User: The target is acyl carrier protein from Anaerococcus: MIRERLKELAVENLDIDPDQIDLDSKISDLDIDSIDLVDFIMIIEDEFSIEFSDEELDEIESFADIVSLIESKN
The starting antibody Fv is: VH: EVQLVQSGAEVKKPGESLKISCKGSGYTSPLSIIGWVRQMPGKGLEWMGDILLLGGGAYYSEKFKVQVTISADKSISTAYLQWSSLKASDTAMYYCARMEISRGTPFDYWGQGTLVTVSS VL: DIVMTQTPLSLSVTPGQPASISCRSSQSLLKKKRKDLLHWYLQKPGQSPQLLIYEAGKRAEGVPDRFSGSGSGTDFTLKISRVEAEDVGVYYCMQLKHQPYTFGQGTKVEIK

Backbone model:
Amino acid sequence: MIRERLKELAVENLDIDPDQIDLDSKISDLDIDSIDLVDFIMIIEDEFSIEFSDEELDEIESFADIVSLIESKN
Amino acid sequence: EVQLVQSGAEVKKPGESLKISCKGSGYTSPLSIIGWVRQMPGKGLEWMGDILLLGGGAYYSEKFKVQVTISADKSISTAYLQWSSLKASDTAMYYCARMEISRGTPFDYWGQGTLVTVSS
Amino acid sequence: DIVMTQTPLSLSVTPGQPASISCRSSQSLLKKKRKDLLHWYLQKPGQSPQLLIYEAGKRAEGVPDRFSGSGSGTDFTLKISRVEAEDVGVYYCMQLKHQPYTFGQGTKVEIK
């Protein structure tokens, strides 16, 4: 499932506590380095073979928003 | 070509507020990170913090976390550095630097600097 | 915080001779196997910093091939094979491994 895979990637690449991850939380509240977040978006694009547009990226506030975007592209 | 244009030099008194800007031009990447760097007179470079123009919260070096606010207006590709109450020790050159994710090179574009002078 | 230590802090070089600058980090800068998040910048007199070398050994676009970077982990070196008058300025190493990002103290390079 996309939600489960995204959660795995976030734990692996963003050093997020798996017990405290809430996909509906605002990403800005998670104390993630800007460079790591950018790298993570690139990892997602590679993992799911997709490309986010500027407008789509501007709409992202949570990991759940990323899941919704991935679902809409396939 | 990418250019970062910072707002002009400022001469201020202690206790005054200030907001300086860094505007990008010449390309359109949404995954830009704007960092702010302080250089006190005769001293080296200090990373203050950064912001992802995509619209996240700002990230701060602990030294600067309560002293400044970093913000952005992504609609005009502009980042800001703001003080609510300047001190004489804030006298320095302030640079912005931009990392463009699609280029893969870290902070390869720098603004011209904004000299801030705080004196009574 | 990751402490970045540069040596020497000042270097006076005869034109045409080589120069070498060392940068040591308090923690390994290696991320995701073989990607060292160590970068070199030059600040020429009166100018903004400019990127020279990124990820320890990669030259930025437009940087002459007399500049080279090497090292991995905690120990890094910037070399200038033949110093020219335009190379005068302060050289900084910078780590992007962990916030807060940090610079070395700078190495001032002068001709003479």
């Amino acid at each position: 499932m996309i939600r489960e895979r995204l959660k795995e990637l976030a734990v692996e690449n963003l050093d997020i506590d798996p017990d405290q991850i809430d996909l509906d939380s605002k990403i800005s509240d998670l104390d993630i380095d800007s460079i790591d977040l950018v790298d993570f978006i690139m990892i997602i694009e590679d993992e799911f073979s997709i490309e986010f547009s500027d407008e789509e990226l501007d709409e992202i506030e949570s990991f759940a928003d990323i899941v919704s975007l991935i679902e809409s592209k396939n | 070509e990418v250019q970062l244009v910072q707002s002009g030099a400022e001469v201020k008194k202690p206790g005054e507020s200030l907001k300086i800007s860094c505007k990008g031009s010449g390309y359109t990447s949404p995954l830009s990170i704007i960092g702010w760097v302080r250089q006190m007179p005769g001293k080296g470079l200090e990373w203050m913090g950064d912001i992802l123009l995509l619209g996240g919260g700002a990230y701060y070096s602990e030294k600067f976390k309560v002293q400044v606010t970093i913000s952005a207006d992504k609609s005009i590709s502009t980042a800001y550095l703001q003080w609510s109450s300047l001190k004489a020790s804030d006298t320095a050159m302030y640079y912005c630097a931009r990392m463009e994710i699609s280029r893969g090179t870290p902070f390869d574009y720098w603004g011209q600097g904004t000299l801030v002078t705080v004196s009574s | 915080d990751i402490v970045m230590t540069q040596t020497p802090l000042s270097l006076s070089v005869t034109p045409g001779q080589p120069a070498s600058i060392s940068c040591r980090s308090s923690q390994s800068l290696l991320k995701k196997k073989r990607k060292d998040l160590l970068h070199w910048y030059l600040q020429k007199p009166g100018q903004s910093p400019q990127l020279l070398i990124y990820e320890a050994g990669k030259r930025a676009e437009g940087v002459p091939d007399r500049f080279s970077g090497s090292g991995s982990g905690t120990d890094f070196t910037l070399k200038i094979s033949r110093v020219e008058a335009e190379d005068v300025g302060v050289y900084y190493c910078m780590q992007l491994k962990h916030q807060p990002y940090t610079f070395g103290q700078g190495t001032k390079v002068e001709i003479k």

Model: All structures and binding effects discussed here are computed predictions, not experimental results.

User: With each chain numbered sequentially, what do heavy P30->A and L31->Y in CDR-H1 do in the first trial?

Model: Together they are predicted to be harmless but bring no gain, so the starting design remains the current lead. Alanine keeps proline's contact with target D54 but loses L57. Tyrosine stays against target L57, trades I41 for V38 and hydrogen-bonds to E45. The gains and losses may cancel.

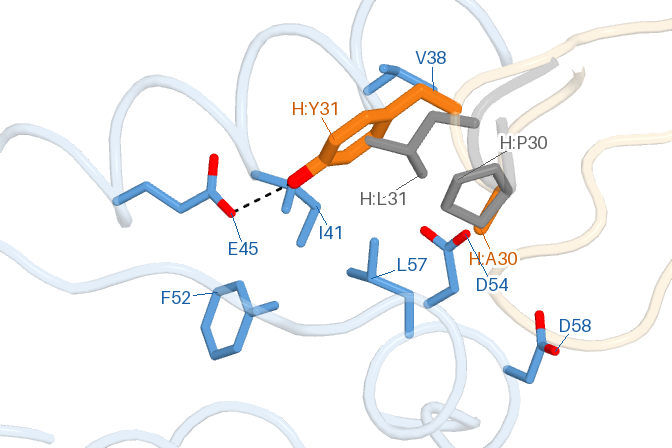
Heavy P30->A and L31->Y are shown with old side chains gray, new ones orange, and target residues, including E45, D54 and L57, blue. Each close-up shows one of several predicted models, with close polar atoms joined by dashes; the text follows the consensus of the predictions, so the two can differ.

User: What about heavy G57->I in CDR-H2 with heavy I101->F in CDR-H3?

Model: The modelled interface improves, and this becomes the current lead. Glycine only grazes target S28, whereas isoleucine rests against both I27 and S28. Phenylalanine keeps the contacts with target V38 and M42, and heavy Y27 gains a hydrogen bond to target D54. Added nonpolar surface may help, though neither substitution can be credited alone.

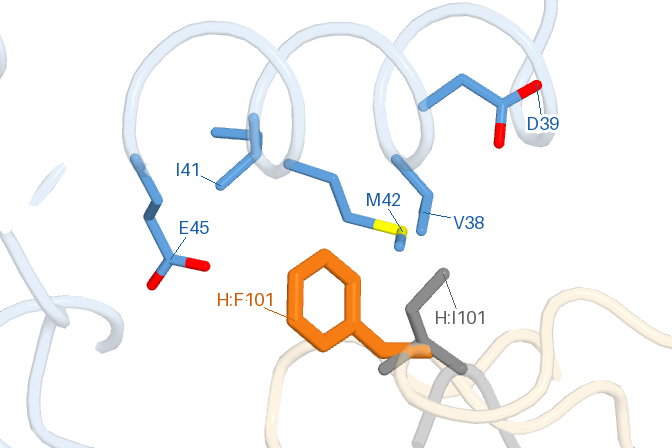
Heavy I101->F is shown with target V38, I41 and M42.

User: How does heavy L31->Y fare with light K31->Y in CDR-L1?

Model: The pair is predicted to destabilize the complex severely and is dropped. In the current lead, heavy L31 sits against the nonpolar target residues V38, I41 and L57, and light K31 forms a salt bridge with target D36. Tyrosine cannot supply that charge, but the variant has no reliable pose, so its contacts are unknown.

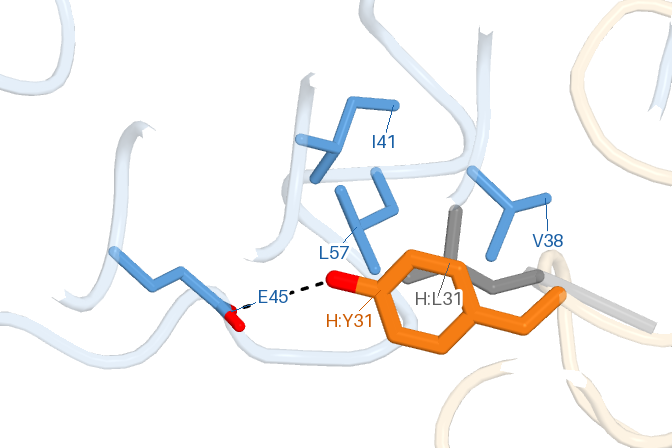
Heavy L31->Y appears with target V38, I41, E45 and L57.

User: And heavy I33->T in CDR-H1 with light K33->Y in CDR-L1?

Model: The modelled interaction gets weaker, so the current lead stands. Heavy I33 covers target S34, I35 and V38 on a helix, while the smaller, polar threonine only brushes S34. Light position 33 makes no lasting contact with either side chain, so lost packing is the likelier cause.

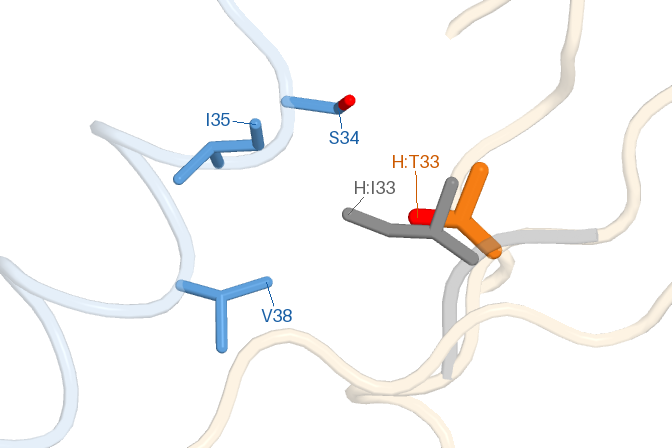
Heavy I33->T is drawn beside target S34, I35 and V38.

User: What happens when heavy L31->Y comes with light K32->R in CDR-L1?

Model: That combination is predicted to be harmful and is not kept. It replaces the leucine lying against target V38, I41 and L57, and a lysine that hydrogen-bonds to the backbone of target E12. The new pose is too uncertain to show what takes their place.

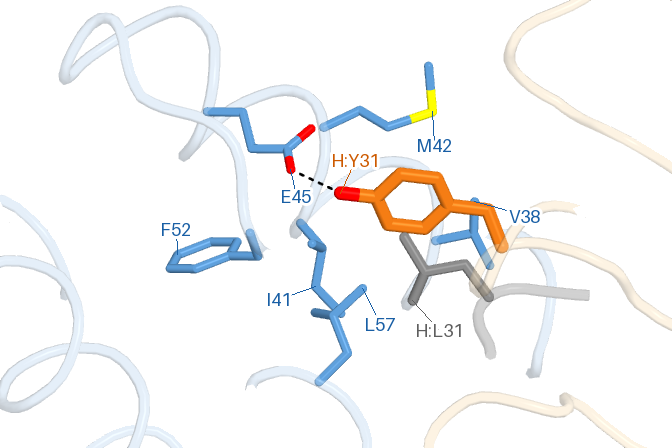
Heavy L31->Y is shown among target V38, I41, M42 and L57.

User: What does heavy S32->T in CDR-H1 do alone?

Model: It is predicted to stabilize the complex and joins the current lead. Threonine adds a methyl group, but neither residue touches the target consistently, and heavy F101 loses its contact with target M42. The contacts do not explain the gain.

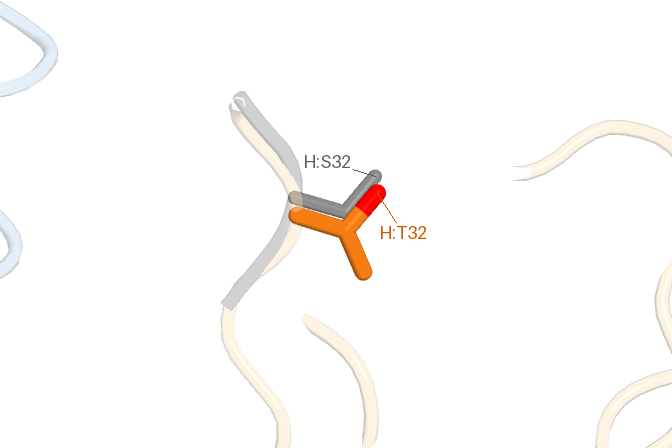
Heavy S32->T is shown with no target residue near enough to draw.

User: How about heavy G56->M in CDR-H2 with light K33->Y?

Model: The modelled interaction gets stronger, and both substitutions are carried forward. Light Y33 now reaches target I43, where lysine had no steady partner. Light K31 adds a salt bridge to target D39, and heavy L54 meets target L37. Heavy position 56 has no stable contact before or after, but this trial cannot separate its contribution from the tyrosine's.

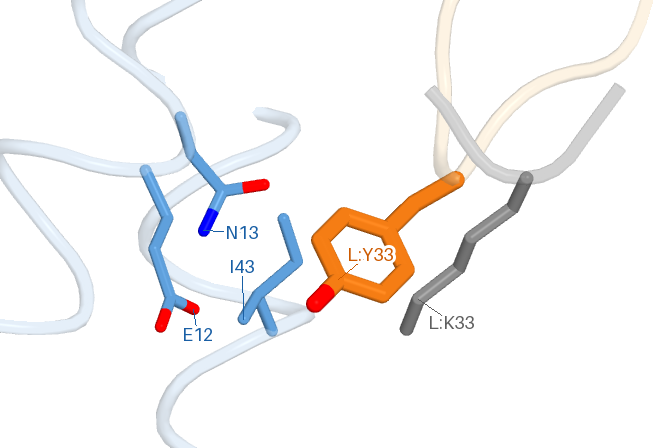
Light K33->Y appears with target E12, N13 and I43, with the old binder laid onto the new pose.

User: What follows from heavy I33->F with heavy I57->T?

Model: The modelled interface deteriorates sharply, and neither is kept. Threonine preserves the contact with target S28. Phenylalanine holds target S34 and I35 but loses V38, and the salt bridge from light K31 to target D39 disappears. New contacts from heavy Y27 and L52 do not compensate. The ring may fit this helix poorly, though the threonine could share the blame.

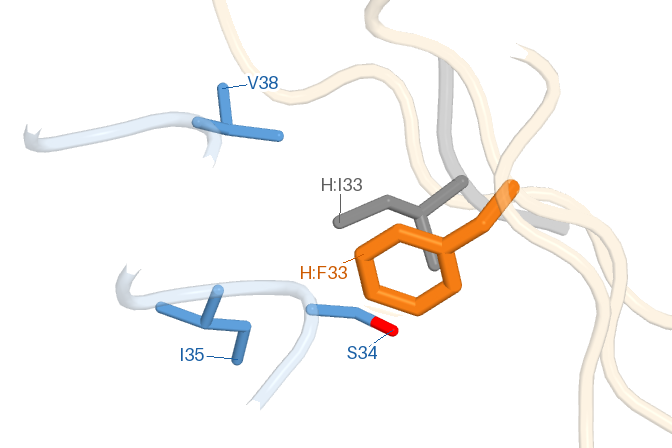
Heavy I33->F is drawn with target S34, I35 and V38.

User: And light Y33->G together with light Q99->L in CDR-L3?

Model: These are predicted to destabilize the complex, leaving the current lead in place. Glycine gives up the contact with target I43. Leucine still lies against target D33 but lacks glutamine's hydrogen bonds to D33 and S34. Either loss could matter.

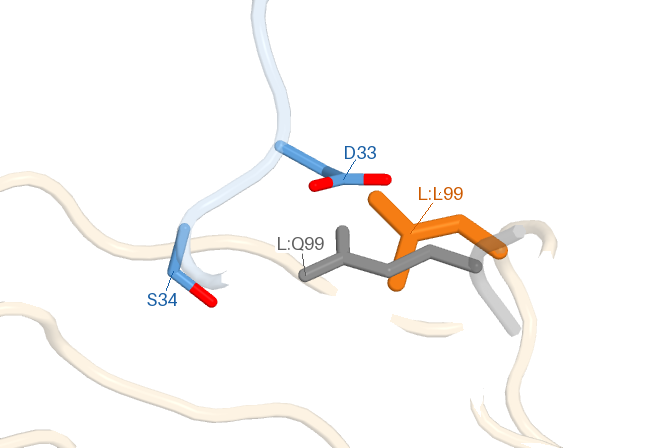
Light Q99->L is shown beside target D33 and S34.

User: What about heavy L52->Y in CDR-H2 with heavy M99->Q in CDR-H3?

Model: The pair is predicted to be very harmful and is discarded. Heavy L52 nestles against target S34 and L37, while heavy M99 only skims target I35. A bulkier tyrosine might crowd the helix, but the variant cannot be placed confidently enough to tell.

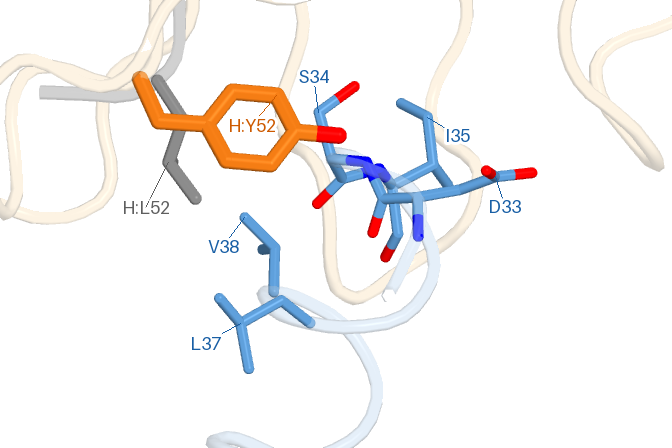
Heavy L52->Y appears with target S34, L37 and V38, with the variant laid onto the earlier design's pose.

User: How does heavy Y59->T in CDR-H2 do?

Model: The modelled interaction weakens, so tyrosine stays. It hydrogen-bonds to the backbone of target I32, in a loop, and lies along D33 and S34. Threonine hardly reaches target I32 and S34, and light Q99 loses its hydrogen bond to target S34. Despite a new bond from light K32 to target N13, the tyrosine's reach appears to be missed.

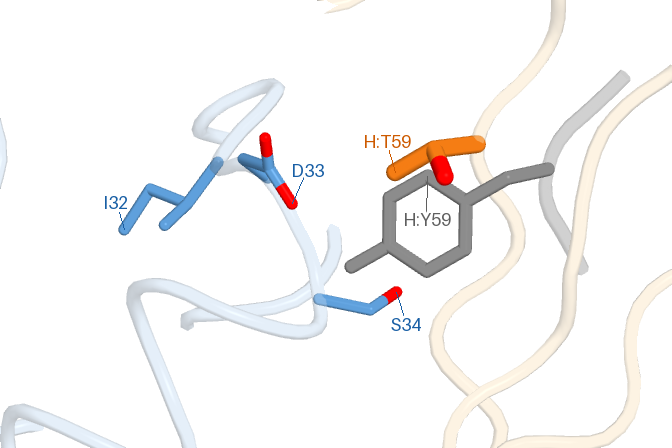
Heavy Y59->T is drawn with target I32, D33 and S34.

User: What does heavy D50->R in CDR-H2 change?

Model: The modelled interface deteriorates greatly, and aspartate is retained. Both side chains hydrogen-bond to target S34. With arginine, however, heavy Y59 loses its hold on target I32 and D33, and heavy I33 loses target V38, although heavy M99 and F101 gain packing. The long, positive side chain probably disturbs its neighbours, however attractive its charge looks for an acidic target.

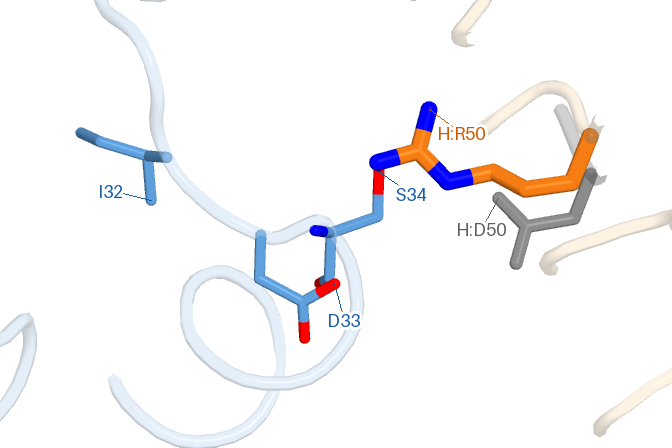
Heavy D50->R is shown near target I32, D33 and S34.

User: What about heavy L31->Y by itself?

Model: The modelled interaction gets much weaker, so leucine remains. Tyrosine keeps target V38, I41 and L57, adds M42 and hydrogen-bonds to E45. Meanwhile target V38 loses heavy I33 and gains heavy L52 and F101. These contacts do not readily explain the drop. Since tyrosine is tolerated alongside heavy P30->A in the starting design, its cost may depend on the surrounding residues.

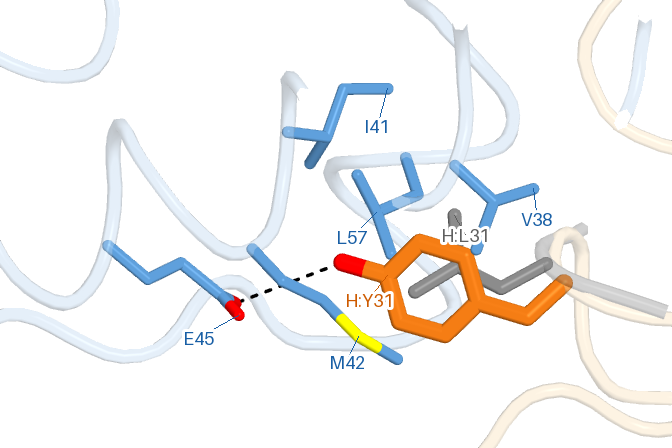
Heavy L31->Y appears with target V38, I41, M42, E45 and L57.

User: And heavy P30->K?

Model: It is predicted to be harmful and is left out. Lysine keeps proline's contacts with target D54, L57 and D58 and adds a backbone hydrogen bond to D54, but heavy L54 loses target L37. A shift in the loops is possible, though the earlier alanine variant suggests that proline is not always required.

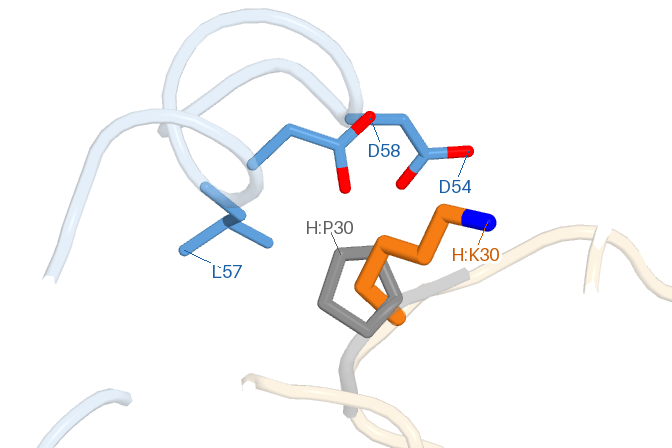
Heavy P30->K is drawn beside target D54, L57 and D58.

User: What does heavy S29->D in CDR-H1 do?

Model: The modelled interface is essentially unchanged, and the current lead stays. Serine makes only glancing contact with target D54. Aspartate puts a like charge nearby, yet any repulsion seems to cost little.

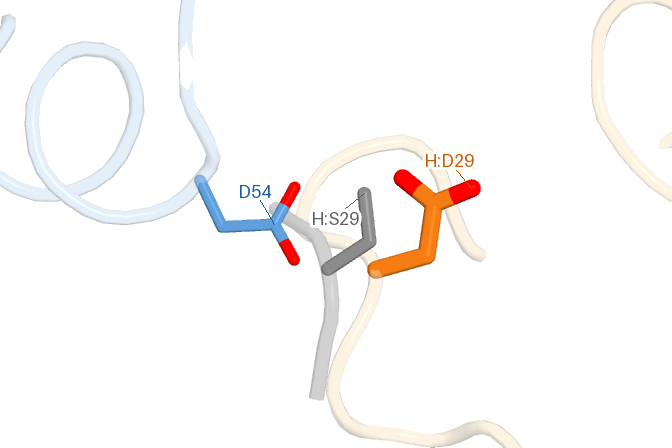
Heavy S29->D is shown with target D54.

User: Which design is best overall?

Model: It carries heavy S32->T, G56->M, G57->I and I101->F, plus light K33->Y. Its modelled interaction is far stronger than the starting design's, with moderate confidence in the interface.

Its sequence is: VH: EVQLVQSGAEVKKPGESLKISCKGSGYTSPLTIIGWVRQMPGKGLEWMGDILLLGMIAYYSEKFKVQVTISADKSISTAYLQWSSLKASDTAMYYCARMEFSRGTPFDYWGQGTLVTVSS VL: DIVMTQTPLSLSVTPGQPASISCRSSQSLLKKYRKDLLHWYLQKPGQSPQLLIYEAGKRAEGVPDRFSGSGSGTDFTLKISRVEAEDVGVYYCMQLKHQPYTFGQGTKVEIK

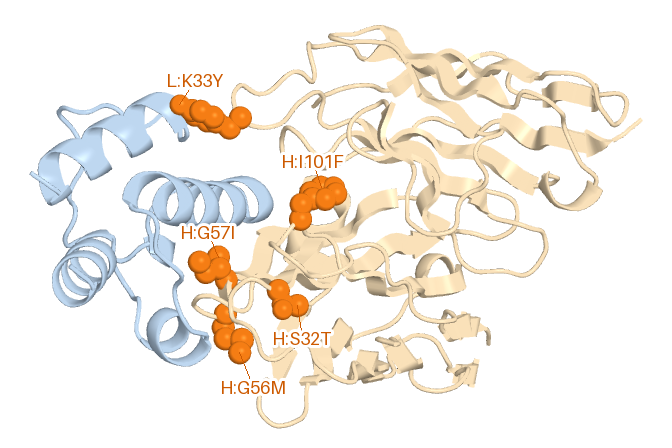
The final complex shows the target pale blue, the binder pale orange, and side chains that differ from the start as orange spheres.

User: What does this target want from a binder?

Model: The predictions favor aliphatic side chains at heavy L31, I33, L52 and L54 against the helical surface formed by target I35, L37, V38, I41 and L57. Packing extends through heavy P30 on target L57, heavy I57 on target S28, light Y101 on target I35 and light Y33 on target I43.

Around target I32, D33 and S34, they favor hydrogen bonding from heavy D50, heavy Y59 and light Q99. Positive side chains meet the acidic residues: light K31 pairs with target D36 and D39, heavy R103 with target E45 and E51, and heavy framework K74 with target D58. Threonine is also preferred at heavy 32, without a steady contact.

In this setting, the predictions argue against lysine at heavy 30, tyrosine at heavy 31, arginine at heavy 50 and threonine at heavy 59. Paired trials also suggest caution in resizing heavy I33 or L52, or removing the charge of light K31. Extra bulk or positive charge does not by itself improve the modelled fit.